The starting design was a 64-residue minibinder with three helices, set against the bacterial multifunctional enzyme acyl-CoA thioesterase I/protease I/lysophospholipase L1. Nothing was tested at the bench: the structures and all effects on binding were computed.

Target sequence: MAQAAPAIRILALGDSLTAGFGLAPEEAFPARLERALKAEGRDVSLINAGVSGDTTAGGKARLDWALAAKPQLAILELGANDGLRGLDPKLTHANLDSILKRFKAAGVPVLLAGMLAPPNYGKDFEAEFKAVFARLAVEHDVVFYPFFLDGVAGDARLCLPDGLHPNAKGVDVIVERILPSVRKLLERGKP

Starting binder: MTREEVKNALGRYVAKFWFKGLDEEEFREALRLRDLYQTGIDIPEPEIDVSDPEFMRRAVDYDF

The binder's first helix supplied much of the interface. Its Phe17 lay against the target's Leu84, Pro118, Asn120 and Tyr121, while its Trp18 reached toward the target's Ala80, Leu149 and Leu164. From the third helix, Met56 met the target's Asn120 and Tyr121. In the tail, Tyr62 and Phe64 both rested on the target's Leu164. Each variant was compared with its parent, the best design up to that point.

The first variant changed the binder's Phe17 to Asp, Leu22 to Lys and Tyr62 to Ala, and computed binding fell sharply. The binder could no longer be placed reliably. Removing two aromatic rings from the interface, and putting a charge in place of one, was a plausible cause, though no single edit could be blamed.

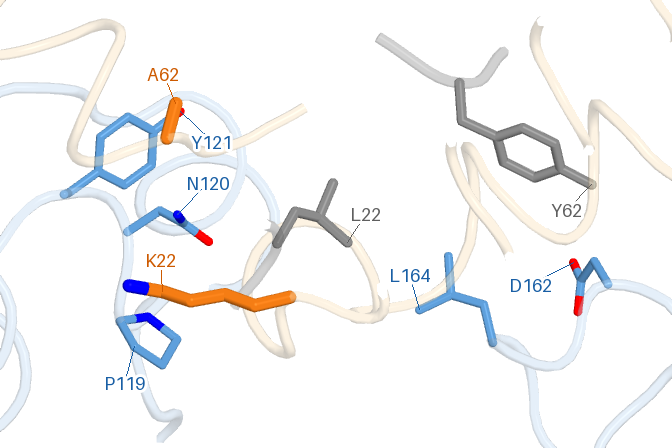
Tyr62 to Ala and Leu22 to Lys, overlaid on the parent's pose, with old side chains gray, new ones orange and target residues, including Asn120, Asp162 and Leu164, blue. Each close-up shows one of several predicted models, with close polar atoms joined by dashes; the text follows the consensus of the predictions, so the two can differ.

Phe17 to Gly, Phe19 to Trp and Arg57 to Glu together ranked far worse, again without a trustworthy pose. In the parent, Phe19 had touched the target's Phe147 and Ala153, and Arg57 the target's Arg85. Glycine removed the ring at position 17 and may also have loosened the helix, but any of these edits could have contributed.

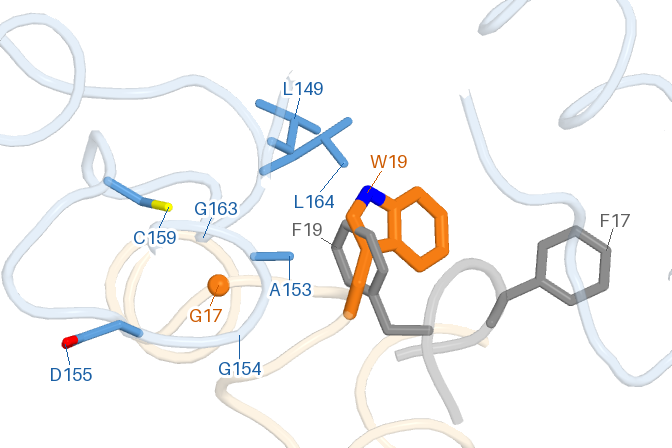
Phe19 to Trp and Phe17 to Gly, overlaid on the parent's pose, with target residues including Leu149, Ala153 and Leu164.

Met56 to Lys, on its own, was disfavored by the calculation. Lysine stayed against the target's Tyr121 but traded packing with the target's Asn120 for a hydrogen bond to its backbone. That bond apparently did not repay the loss of methionine's nonpolar fit.

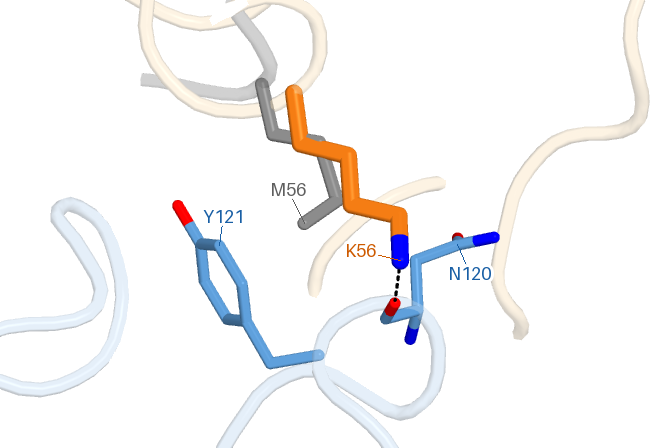
Met56 to Lys beside the target's Asn120 and Tyr121.

Pairing Ala15 to Glu with Phe64 to Tyr gave a variant far inferior by the score, and its placement was uncertain. Both original residues had leaned on the target's Leu164, so added bulk and polarity beside that leucine may have been hard to accommodate.

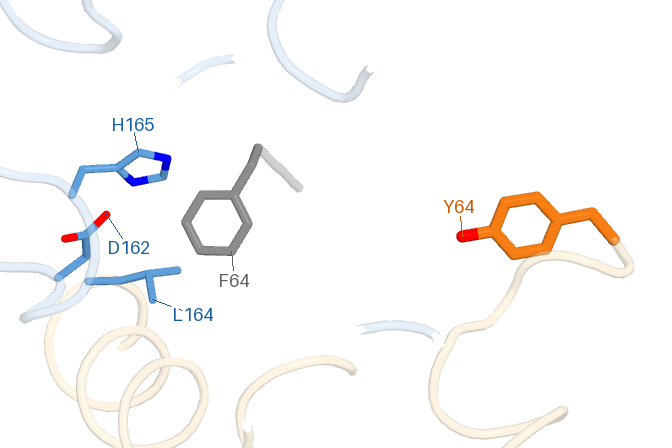
Phe64 to Tyr, overlaid on the parent's pose, with the target's Asp162, Leu164 and His165.

With Phe64 to Ile, computed binding went up. Isoleucine kept the backbone hydrogen bond to the target's Gly53 and the contact with its Leu164, while adding a backbone bond to its Asn81 and packing against its Leu84. The smaller side chain seemed to seat the tail better, although the binder's Tyr62 lost its hydrogen bond to the target's Asp162. This variant became the parent.

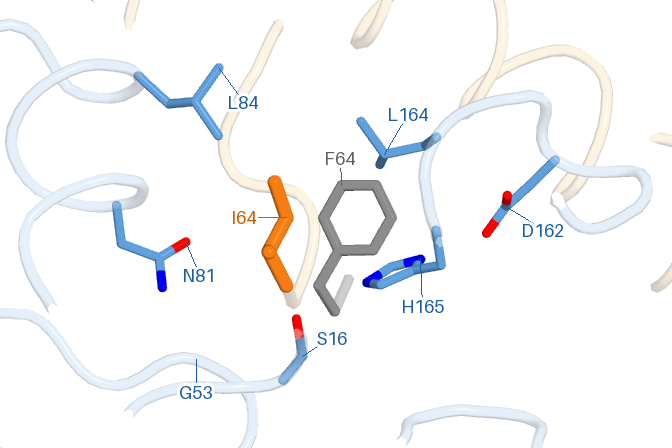
Phe64 to Ile among target residues including Gly53, Asn81, Leu84 and Leu164.

Lys20 to Glu left the ranking essentially unchanged. Either side chain only grazed the target's Pro119, which probably explained why reversing the charge mattered so little. The edit was not kept.

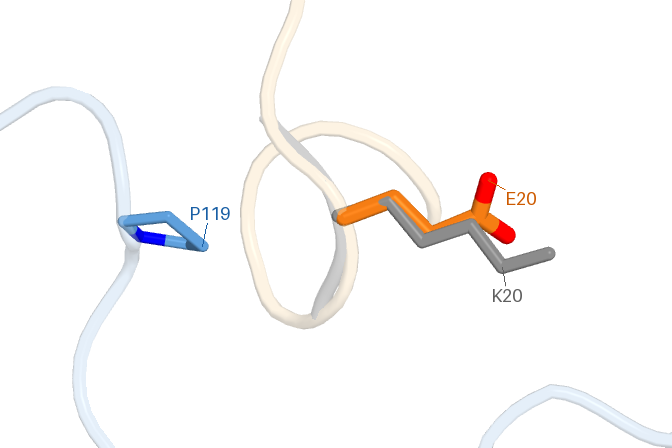
Lys20 to Glu near the target's Pro119.

The next variant combined Trp18 to Leu, Asp35 to Asn and Gln38 to Lys, and the calculation favored it. Tryptophan had spread across the target's Ala80, Leu84, Met115, Pro118, Leu149 and Leu164 and hydrogen-bonded to the backbone of its Leu116. Of these, leucine retained only Leu84 and Pro118. Binder positions 35 and 38 had no lasting contact before or after. The binder's Val14 and Val60 gained contact with the target's Leu84, but the contacts did not clearly explain the improvement. All three edits were carried forward.

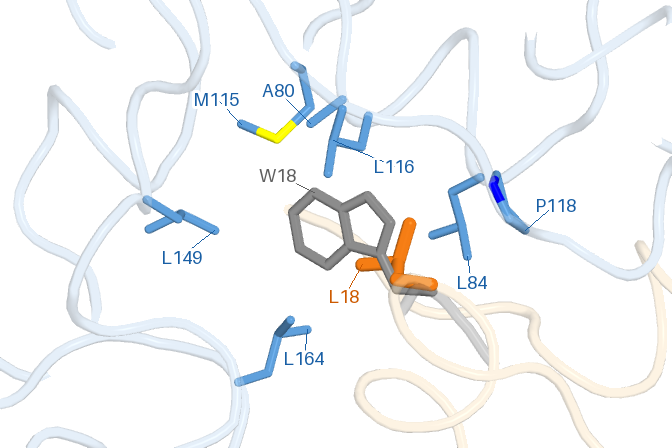
Trp18 to Leu with target residues including Ala80, Leu84, Pro118 and Leu149.

Lys20 to Glu together with Met56 to Arg ranked worse than this new parent. Position 20 remained peripheral, whereas arginine gave up methionine's packing and merely brushed the target's Asn120. Since Lys20 to Glu had been neutral earlier, suspicion fell on the arginine.

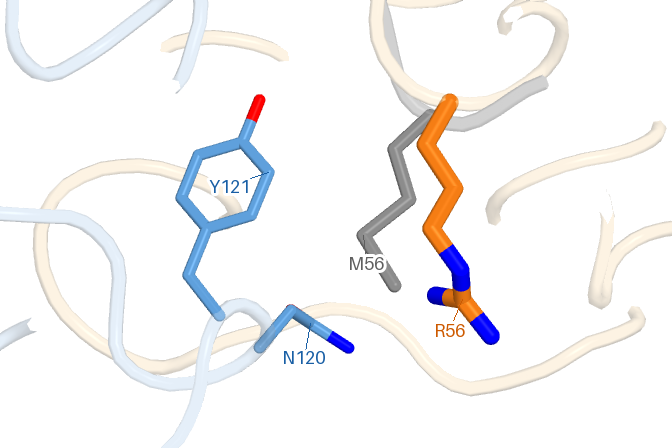
Met56 to Arg beside the target's Asn120 and Tyr121.

Met56 to Gln, Arg57 to Gln and Ile64 to Ser sent computed binding steeply down. Ile64 had nestled among the target's Leu17, Ala80, Leu84 and Leu164, but serine held no stable contact. Gln56 only skimmed the target, and although Gln57 hydrogen-bonded to the backbone of the target's Arg85, the binder's Asp63 lost its salt bridge to that arginine. Losing nonpolar packing at both 56 and 64 was a likely explanation.

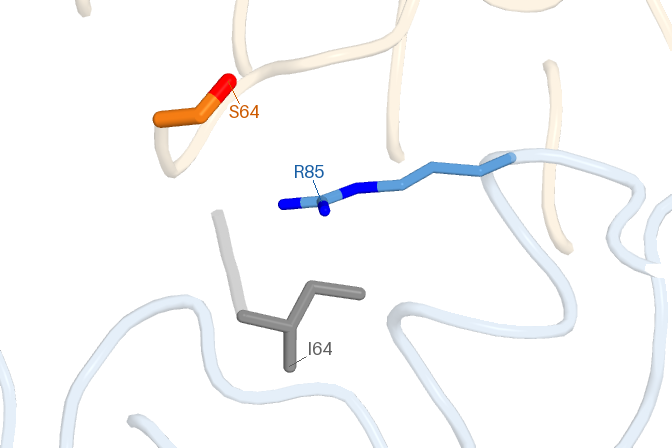
Ile64 to Ser, with the parent overlaid on the variant's pose and the target's Arg85 drawn.

A variant carrying Leu18 to Ile, Lys20 to Ser and Met56 to Ile was strongly disfavored. Position 18 lost the target's Pro118, position 56 lost the target's Asn120, and position 20 stayed marginal. Isoleucine branches close to the backbone, so the result suggested that shape mattered here as well as hydrophobicity.

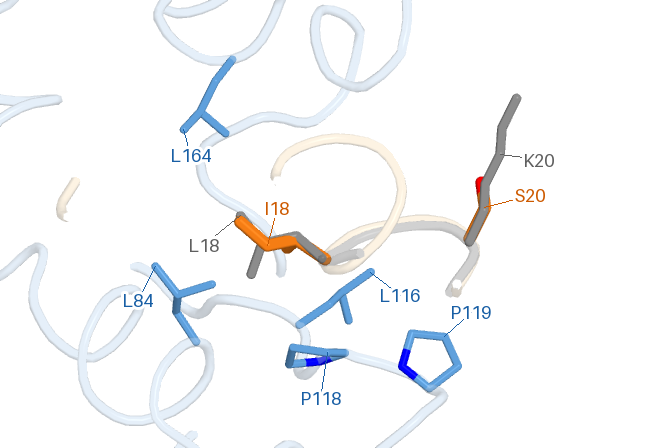
Leu18 to Ile and Lys20 to Ser with target residues including Leu84, Pro118 and Pro119.

Met56 to Arg, now alone, was inferior by the score. Arginine lay against the target's Asn120 and hydrogen-bonded to its backbone, but no longer packed with the target's Tyr121. This edit was therefore unfavorable even with position 20 untouched.

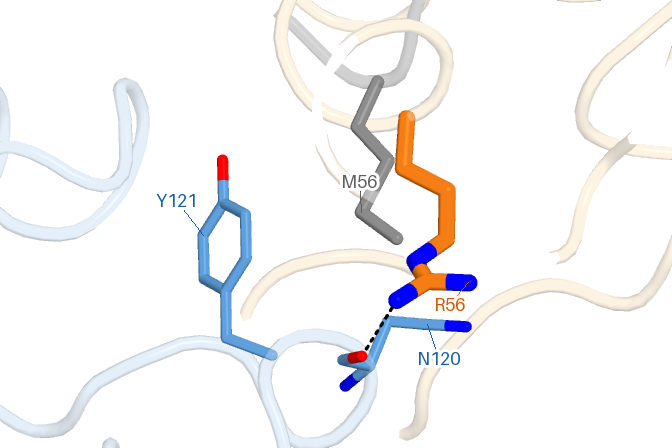
Met56 to Arg as a single edit, with the target's Asn120 and Tyr121.

Met56 to Tyr also lowered computed binding. Tyrosine kept both of methionine's partners and added a hydrogen bond to the target's Asn120, yet the binder's Phe27 lost contact with that residue, and its Tyr62 lost packing with the target's Asp162. The rigid ring may have fitted only at the expense of other contacts.

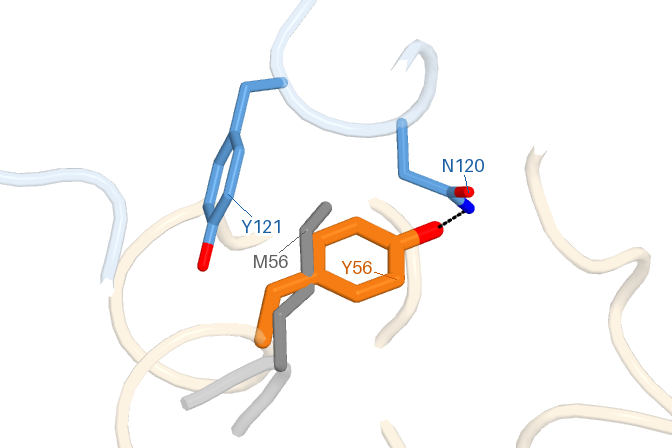
Met56 to Tyr next to the target's Asn120 and Tyr121.

Phe17 to Trp, Lys20 to Asn and Ile64 to Leu together ranked far worse. Tryptophan kept phenylalanine's partners, Asn20 stayed at the fringe, and Leu64 exchanged the target's Ala80 for its His165. Elsewhere, the binder's Met56 lost the target's Tyr121, and its Val14 and Val60 lost the target's Leu84. Crowding by the larger ring was possible, but these shifts did not readily account for so large a drop.

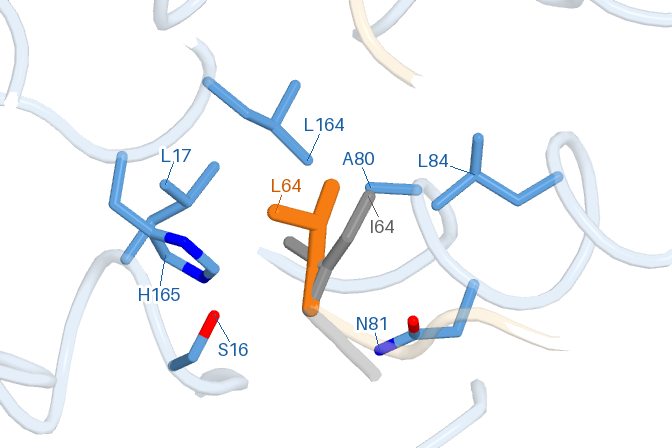
Ile64 to Leu among target residues including Leu17, Ala80, Leu84, Leu164 and His165.

Glu45 to Asn with Ile64 to Phe proved superior by the score. Position 45 had no persistent contact in either form. Phenylalanine kept isoleucine's partners, extended to the target's Asp15, Leu149 and His165, and added backbone hydrogen bonding to its Ser16. Why would a residue that had earlier lost to isoleucine now fit? Trp18 had once occupied space by the target's Ala80 and Leu149, so Leu18 may have left room for the ring, although a contribution from Asn45 could not be excluded. Both edits were kept.

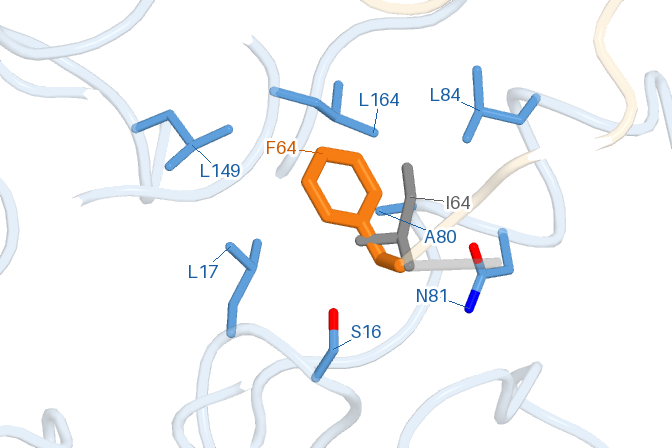
Ile64 to Phe among target residues including Ser16, Leu17, Ala80, Leu84 and Leu149.

After Tyr62 to Ile, computed binding dropped far below the parent's. Tyrosine had hydrogen-bonded to the target's Asp162 and lain against its Asp162, Leu164 and His165, whereas isoleucine maintained none of this. It presumably lacked both the reach of the ring and the polar tip.

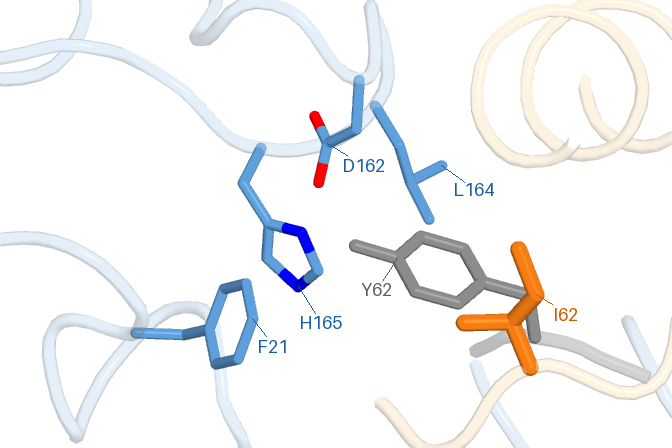
Tyr62 to Ile with the target's Phe21, Asp162, Leu164 and His165.

The best design overall was thus the variant that introduced Asn45 and restored Phe64. It ranked far better than the start, had a confidently predicted interface, and differed by Trp18 to Leu, Asp35 to Asn, Gln38 to Lys and Glu45 to Asn.

Final binder: MTREEVKNALGRYVAKFLFKGLDEEEFREALRLRNLYKTGIDIPNPEIDVSDPEFMRRAVDYDF

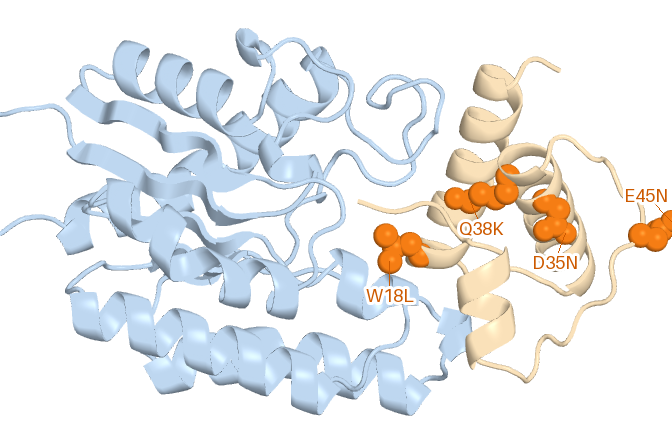
The final complex, with the target pale blue, the binder pale orange and side chains that differ from the start as orange spheres.

For this target, the predictions favored a hydrophobic residue at binder position 64, filling the pocket around the target's Leu17, Ala80, Leu84 and Leu164 while its backbone made hydrogen bonds. The preferred size seemed tied to position 18: isoleucine did better alongside Trp18, but the best design paired Phe64 with Leu18. They also favored tyrosine at 62, by the target's Asp162, and phenylalanine at 17 with flexible, nonpolar methionine at 56, by the target's Asn120 and Tyr121, though Phe17 was only ever edited alongside other residues. They disfavored trading Met56 for charged or bulkier residues, even for an extra hydrogen bond, as well as replacing Tyr62 with isoleucine, and combinations that put polar side chains at 15, 17 or 64.